# Side-chain choices in a minibinder against a clostridial CxxC protein

The chemical problem at this site was to cover a surface of mixed character. The target, a CxxC motif-containing protein from Clostridia, presented greasy side chains among positive charges, next to strands and loops bearing polar groups. An 80-residue helical minibinder had to accommodate all of them. All structures and binding effects described here were computed, and none was measured in a laboratory.

Target sequence: MIEKKTIICIGCPKGCSIKISHDGGSIQDISGYTCKKGLEYAQNELISPKRILTSTIKIKNGDPPLLPVKTKDAISKGKIFDCMKEICKIELQAPVALGTIVKSNIGGTGVDLVATNNISVKYAQLV

Starting binder sequence: SPKEALRKFVDENEGELREILEEAGINPDAFLKKLRAAIEEGDFEEALLLINQAFPKTGGTPVAERAHELKLAFFNAYMN

Co-folded model of the target and the binder:
């Protein structure tokens, strides 16, 4: 299936609008660039895409019992499953503060996995 | 194959996926179209990202717990 994507080049002041046609990572056509840097930028974005990975982790005695997490920065798309393998093994105890580093260097990416919400201890009002 | 396993997973769990998506305020038809397209293209990382992003981001409801378990099941379907 041919997909089309438009990206804005940040490699020069012109900010060229680059159109890419591709089929499963095989580049069919690239247009709209005005320089070699723009061409290289478009190729790298297609070949080495980066994403923020979000997930949830089960929290012992948490209210709520699930902690939302994300990678602090975008990571290589090809590392997503390695990161998920590690995430699935994590179990934490409440409380957890927003911004806590849940796992450093998740999946060997050099990026930390961080909490995106506060989680209180379940029944804290009763104890 | 991973494609066949994930296709089967979505087909078998479509009803529960729709319930979760509706409670999350997400159009199930649009979401499932994107998810199935990613699977058919072999873009399994994008499929996982979609599943992880679509469900409730705060875990204070039974829906959020079901969504968490379904996300794990999706991941495990890919791995097996």
């Amino acid at each position: 299936m041919i997909e089309k994507k438009t990206i804005i080049c940040i490699g020069c002041p012109k900010g060229c609008s680059i159109k890419i046609s591709h089929d499963g990572g095989s580049i069919q056509d690239i247009s709209g660039y005005t320089c070699k840097k723009g061409l290289e930028y478009a190729q790298n974005e297609l070949i080495s895409p980066k994403r923020i990975l979000t997930s949830t982790i089960k929290i012992k005695n948490g209210d709520p019992p699930l902690l939302p997490v994300k990678t602090k920065d975008a990571i290589s798309k090809g590392k997503i499953f390695d990161c998920m393998k590690e995430i699935c093994k994590i179990e934490l105890q409440a409380p957890v503060a927003l911004g806590t580093i849940v796992k450093s260097n998740i999946g060997g990416t050099g990026v930390d996995l961080v909490a995106t919400n506060n989680i209180s201890v379940k029944y804290a009002q009763l104890v | 194959s991973p494609k066949e396993a994930l296709r089967k997973f979505v087909d078998e769990n479509e009803g529960e996926l729709r319930e979760i998506l509706e409670e999350a305020g997400i159009n199930p038809d649009a979401f499932l179209k994107k998810l199935r397209a990613a699977i058919e293209e072999g873009d399994f990382e994008e499929a996982l990202l979609l599943i992880n992003q679509a469900f409730p981001k705060t875990g204070g409801t039974p829906v959020a717990e079901r969504a968490h378990e379904l996300k794990l099941a999706f991941f495990n379907a890919y791995m097996n």

In the starting model, the binder's third and fourth helices gathered around a target helix carrying I80, F81, M84 and C88, while binder D43 and E46 formed salt bridges nearby. Every replacement below was made in the binder, and each candidate was built from and compared with the best design so far.

Candidate 1. Binding after E45K, G59K and F75L was predicted to be far weaker. No reliable bound arrangement emerged, so the new contacts were unknown. Binder E45 had lain against target K77, where a lysine might be repelled, and binder F75 had covered target F81, M84, K85 and C88, a broad patch for a leucine. The starting design was retained.

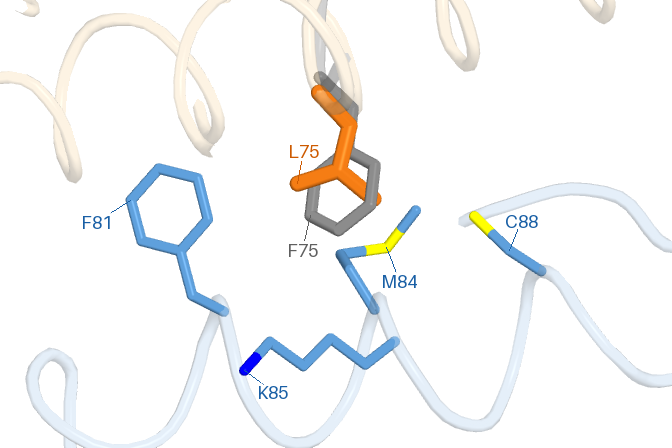
F75L beside target F81, M84, K85 and C88, with the old side chain gray, the new one orange and target residues blue. In every panel, a dashed line is a polar contact in that particular model; the text follows the consensus of the predictions, so the two can differ.

Candidate 2. Given L48M, P56A and G59W, predicted binding rose sharply. Binder G59 had only grazed a target loop, whereas tryptophan lay against target P64, P68, N117 and I119 and hydrogen-bonded to the backbone of L66. Binder M48 kept leucine's partners, and A56 brushed target T54. Binder K71 gained hydrogen bonds to the target strand, while N52 lost one. The large indole ring was the likeliest source of the gain, although it was not tested alone. All three replacements were carried forward.

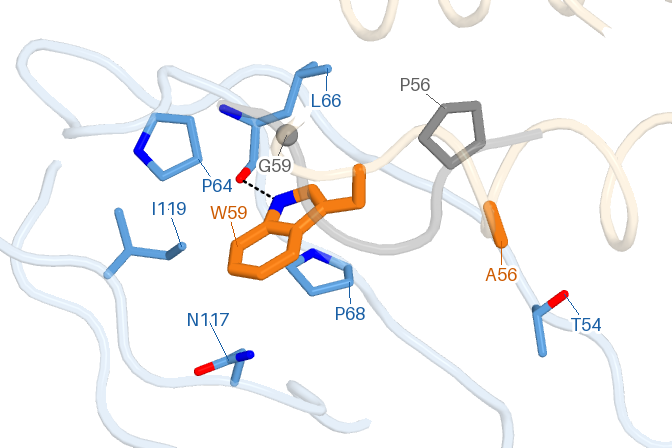
G59W and P56A with target T54, P64, L66, P68, N117 and I119.

Candidate 3. The computed consequence of F44W, E46D and F75M was weakened binding. Each new side chain kept its predecessor's partners, including the salt bridges from binder position 46 to target R51 and K77. Elsewhere, one backbone hydrogen bond was gained and another lost. The contacts did not explain the decline, and candidate 2 stayed in place.

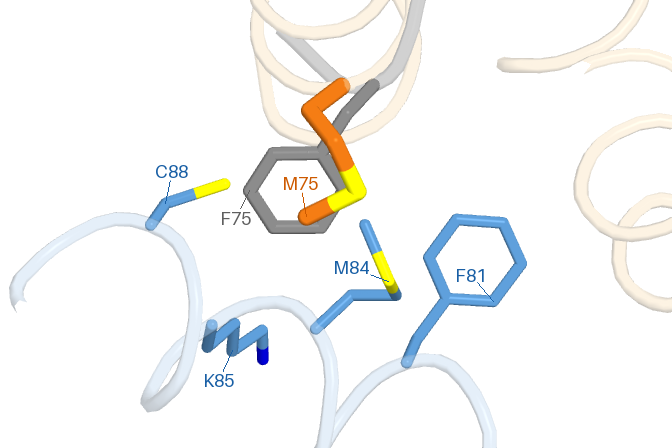
F75M against target F81, M84, K85 and C88.

Candidate 4. F44Y and N52S made the binder bind better in the prediction. Tyrosine rested on target F81, as phenylalanine had. In the third helix, binder N52 had merely leaned on target T54, but serine hydrogen-bonded to that residue's backbone. A smaller side chain may have fitted more comfortably against the strand, though the two replacements were not separated. This became the best design so far.

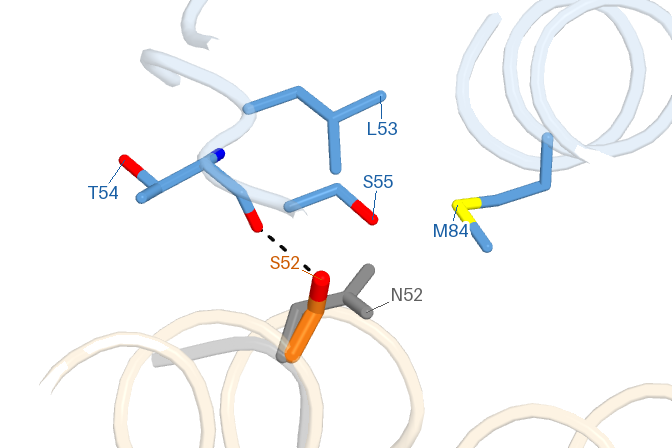
N52S near target L53, T54, S55 and M84.

Candidate 5. E46D, M48Y, E65K and F75A were expected to render the binder far less potent at binding. Binder Y48 reached new hydrogen bonds with target T54 and S55 but left I80. Alanine at 75 gave up nearly all of phenylalanine's hydrophobic contact, and binder K65 drew away from target P65 and L66. The added hydrogen bonds apparently could not repay the lost packing, and the set was discarded.

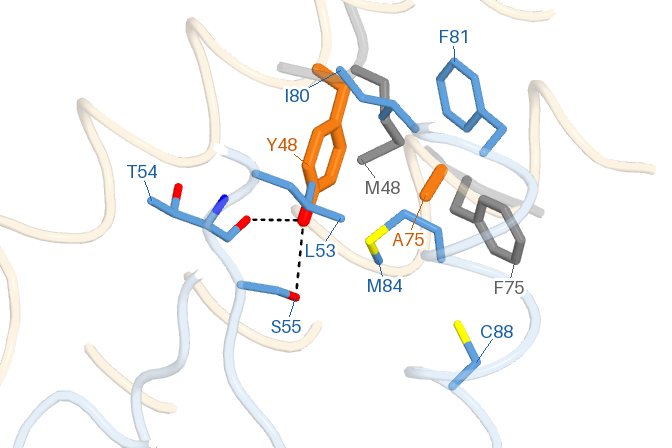
M48Y and F75A among target L53, T54, S55, I80, F81, M84 and C88.

Candidate 6. With E46Y, S52E, Q53I and F75R, modelled affinity appeared far lower. The complex could not be placed with any certainty, so only the chemistry offered clues. The replacements removed the acid that had paired with target R51 and K77, put a larger, charged group beside the target strand, and set arginine where phenylalanine had covered a greasy patch. None was kept.

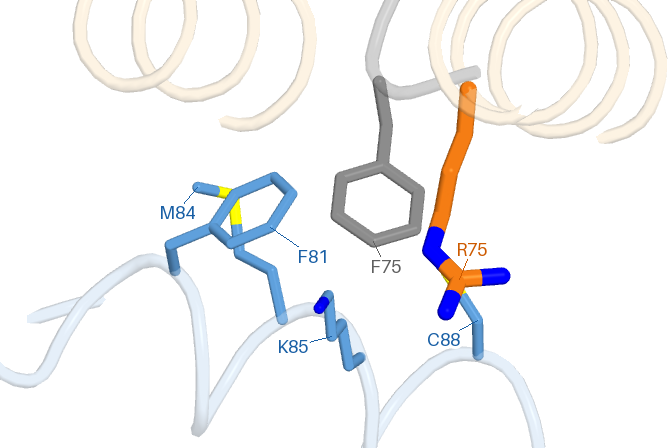
F75R beside target F81, M84, K85 and C88.

Candidate 7. Predicted binding after M48I and M79E was weaker. Binder I48 still met target F81 and M84 but no longer reached I80, perhaps because a branched side chain is shorter and stiffer than methionine. Binder E79 turned a packing contact with target K85 into a salt bridge, which did not rescue the pair. Candidate 4 remained the best design so far.

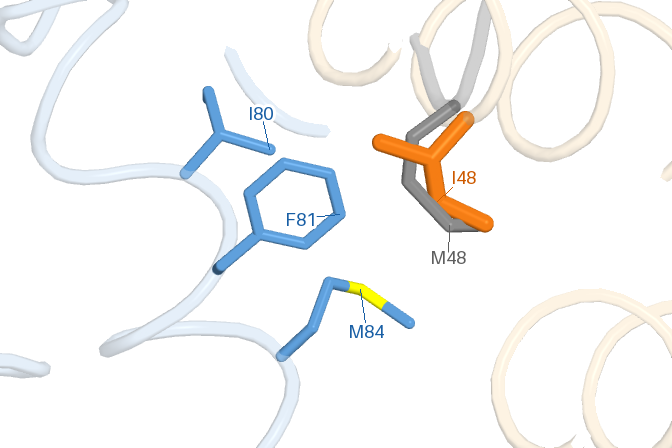
M48I with target I80, F81 and M84.

Candidate 8. Given M48I and F75E, computed binding dropped steeply. Binder I48 now met only target F81, E75 met only M84, and binder K71 lost its hydrogen bonds to target T56. The penalty exceeded that of candidate 7, which shared M48I, suggesting that a carboxylate poorly suited the hydrophobic surface under F75. Both replacements were dropped.

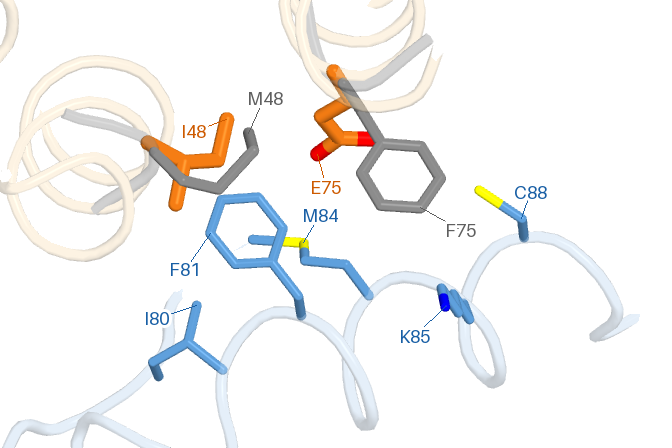
F75E and M48I facing target I80, F81, M84, K85 and C88.

Candidate 9. The predicted consequence of E45Y and W59M was greatly weakened binding. Binder Y45 stayed on target K77 and F81, exchanging I80 for G78, but carried no charge to complement the lysine. Binder M59 touched target T56, L66 and P68, losing P64, N117, I119 and the backbone hydrogen bond. A slim hydrophobic chain seemed a poor substitute for a broad ring, and the pair was set aside.

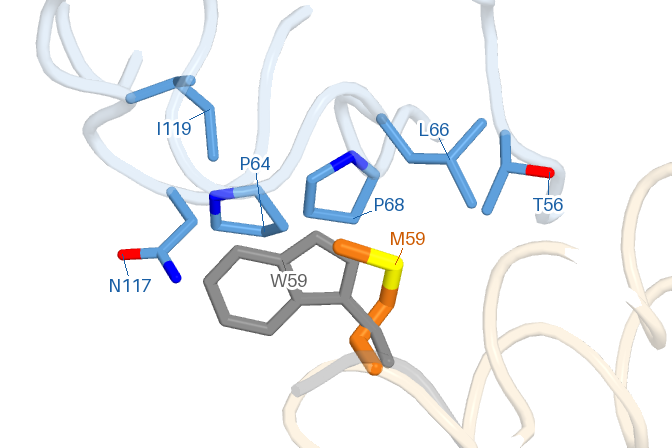
W59M among target T56, P64, L66, P68, N117 and I119.

Candidate 10. W59Q and K71Y made the modelled binder bind far worse. Of tryptophan's partners, glutamine retained only target P68. In the fourth helix, binder Y71 kept a hydrogen bond to target S55 and gained packing on M84, but lost lysine's bonds to T56. Either change could have contributed, and neither was adopted.

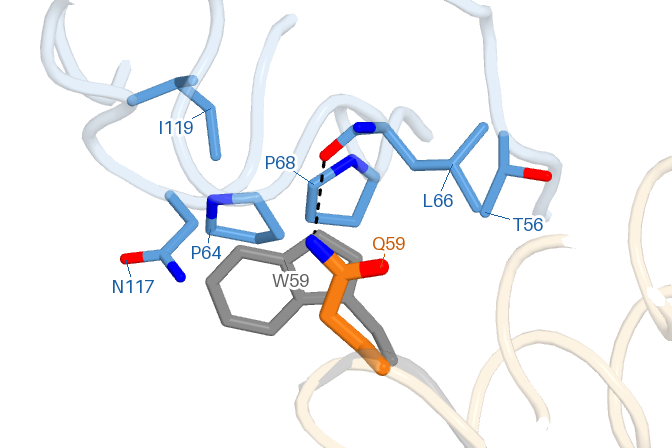
W59Q among target T56, P64, L66, P68, N117 and I119.

Candidate 11. E23A, I26E, K71M and L72V were predicted to render the binder more potent at binding. Binder positions 23 and 26 lay away from the interface. M71 traded lysine's hydrogen bonds with target S55 and T56 for packing on M84, and V72 settled on target C88, which leucine had only skimmed. Binder S52 and A56 also gained contacts with the target strand. A closer overall fit was plausible, but no single replacement could be credited. All four entered the best design so far.

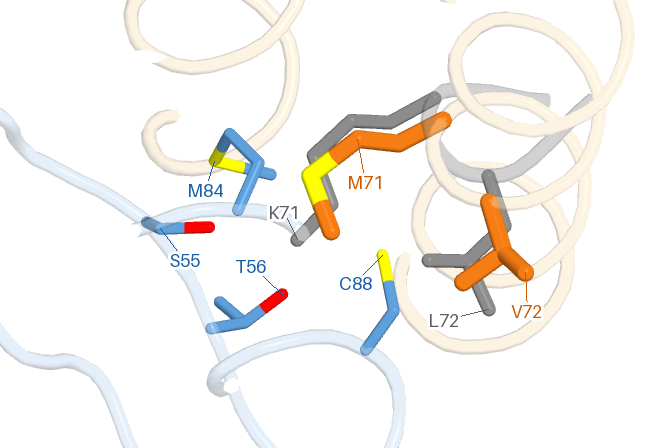
K71M and L72V with target S55, T56, M84 and C88.

Candidate 12. With Y44F, A56R, W59Y and M71K, affinity seemed lower in the model. Binder F44 stayed on target F81, R56 hydrogen-bonded to target T116, and K71 recovered its strand bonds. Binder Y59 bonded to target N117 but lost I119 and the bond to the L66 backbone. Extra polar contacts thus brought no net benefit, possibly because the smaller ring covered less surface. Candidate 11 was retained.

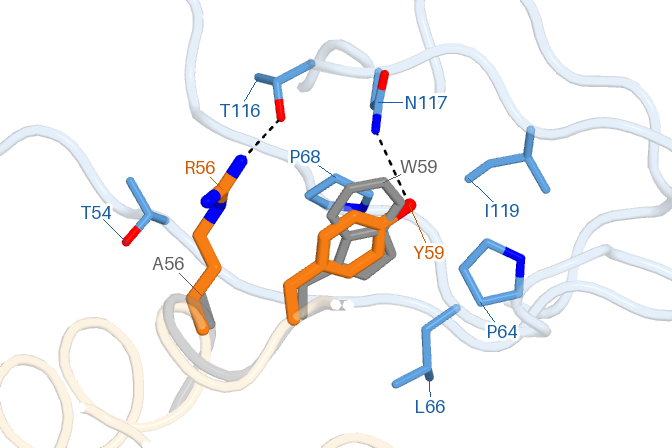
W59Y and A56R near target T54, P64, L66, P68, T116, N117 and I119.

Candidate 13. Binding after E46Q and F75W was computed to be weaker. Tryptophan kept all of phenylalanine's partners and added a hydrogen bond to the backbone of target F81. Neutral Q46, however, lost the salt bridges to target R51 and K77. The missing charge was the more visible explanation, although the bulkier ring may also have cost something. The pair was not kept.

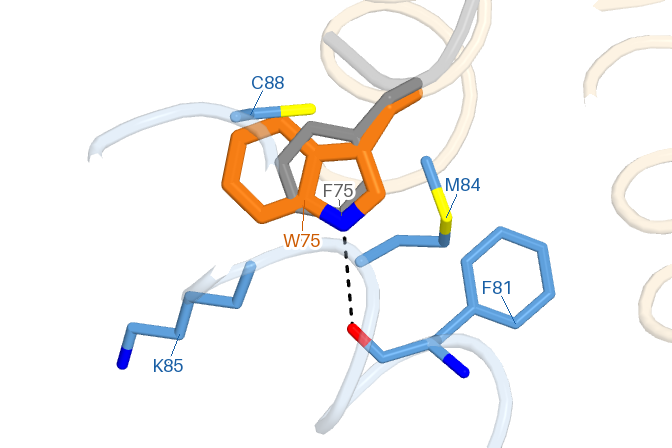
F75W against target F81, M84, K85 and C88.

Candidate 14. Given E45K, S52Y, W59I and Y78N, predicted binding fell. Binder K45 brought a like charge beside target K77, and Y52 replaced serine's hydrogen bonds with packing. Binder I59 lost target P64, N117, I119 and the backbone bond, while N78 still touched target F81. Unchanged binder residues Y44, M48 and A56 also lost contacts, suggesting a shifted third helix. The set was discarded.

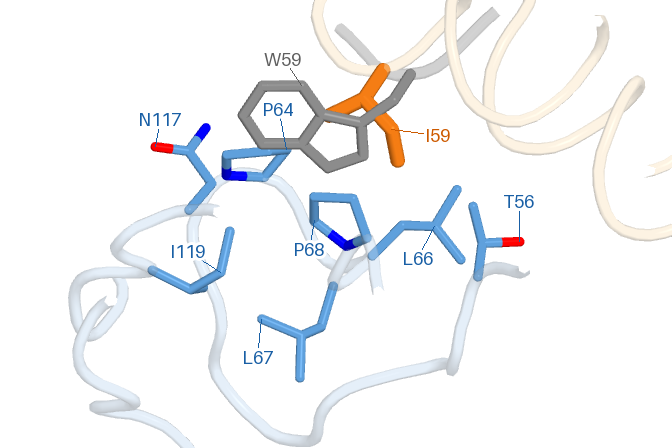
W59I among target T56, P64, L66, P68, N117 and I119.

Candidate 15. The modelled consequence of L21A, W59Y and M71K was weakened binding. Binder position 21 made no lasting target contact, though shrinking a leucine could have affected the binder's own fold. K71 again bonded to the target strand. Tyrosine reached target P64, P68 and I119 but lost L66 and N117, so even another aromatic did not reproduce tryptophan's fit. Candidate 11 stayed in place.

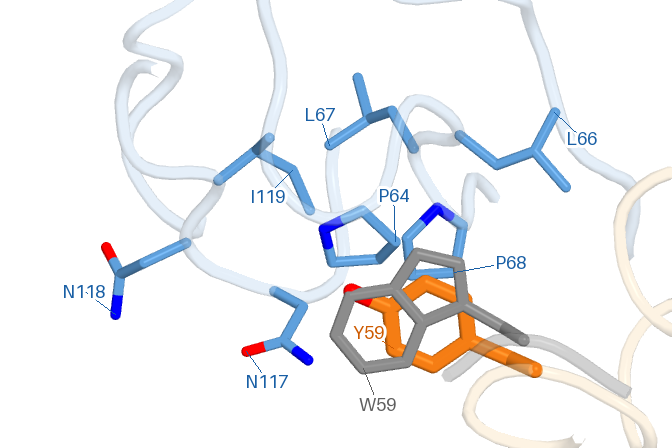
W59Y among target P64, L66, P68, N117 and I119.

Candidate 16. E45D, Q53E and W59K made the binder bind worse, according to the prediction. The shorter D45 kept target K77 but lost I80 and F81, suggesting that glutamate's length mattered as well as its charge. Binder E53 remained peripheral, and K59 retained only target P68. None was carried forward.

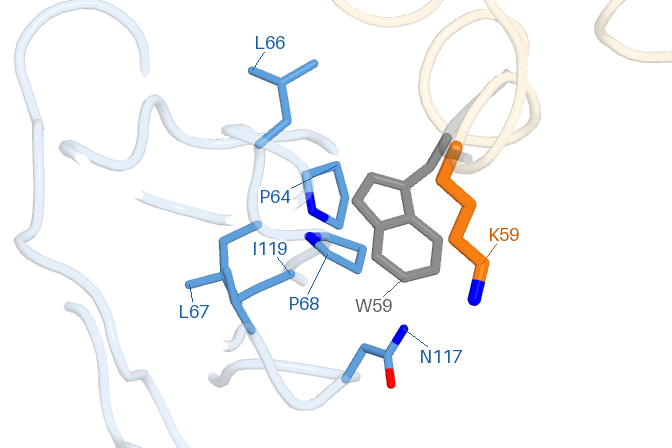
W59K among target P64, L66, P68, N117 and I119.

Candidate 17. L17I, S52A and M71K were expected to leave the binder about equally potent at binding. Binder position 17 lay outside the interface. A52 lost serine's hydrogen bonds, while K71 bonded to target S55 and T56 and still packed on M84. Either these effects offset each other or both positions tolerated the change. The result also made M71K a less likely cause of the losses in candidates 12 and 15. The best design so far was unchanged.

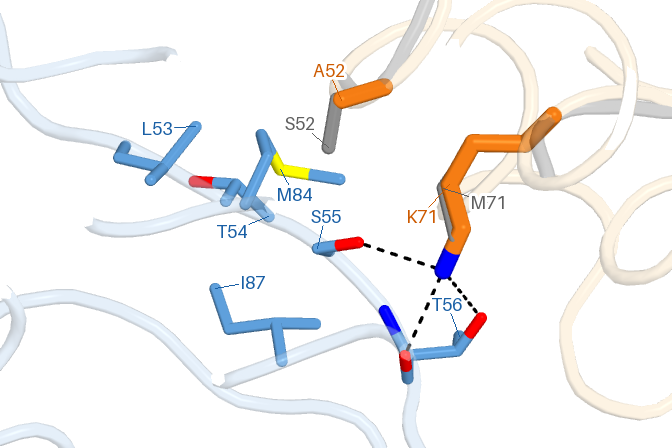
M71K and S52A near target L53, T54, S55, T56 and M84, with the old binder laid onto the new pose.

The best design overall was candidate 11, which combined the replacements of candidates 2, 4 and 11. Its predicted binding was far stronger than that of the starting design, and its interface was modelled with confidence.

Final binder sequence: SPKEALRKFVDENEGELREILEAAGENPDAFLKKLRAAIEEGDYEEAMLLISQAFAKTWGTPVAERAHELMVAFFNAYMN

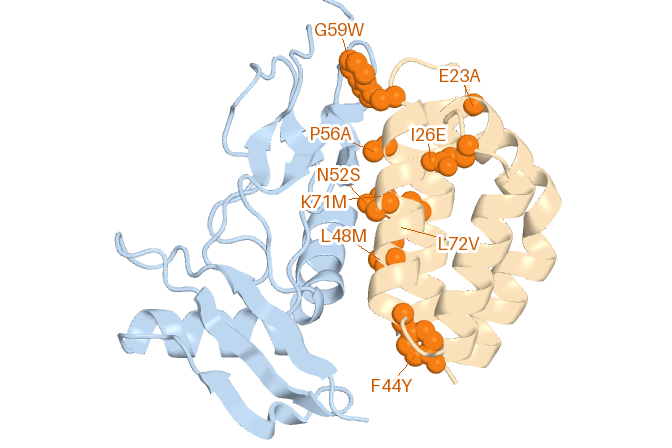
The whole final complex, with the target pale blue, the binder pale orange and side chains that differ from the start as orange spheres.

Because replacements always came in groups, the lessons rested on recurring patterns. The predictions favored two aromatic anchors: binder W59, spanning target P64, L66, P68, N117 and I119 with a backbone hydrogen bond, and binder F75, covering target F81, M84, K85 and C88. Every candidate that replaced either fared worse. Around the target helix, they favored a flexible hydrophobic M48 reaching target I80, supported by binder Y44, V72 and Y78. They also favored glutamates at binder positions 45 and 46, facing the target's basic K77 and R51, and small residues at 52 and 56 against the strand. Position 71 accepted methionine or lysine. The changes to avoid were smaller or charged side chains at the anchors, isoleucine or tyrosine at 48, bulk at 52, loss or shortening of the two glutamates, and new polar contacts bought at the expense of hydrophobic packing.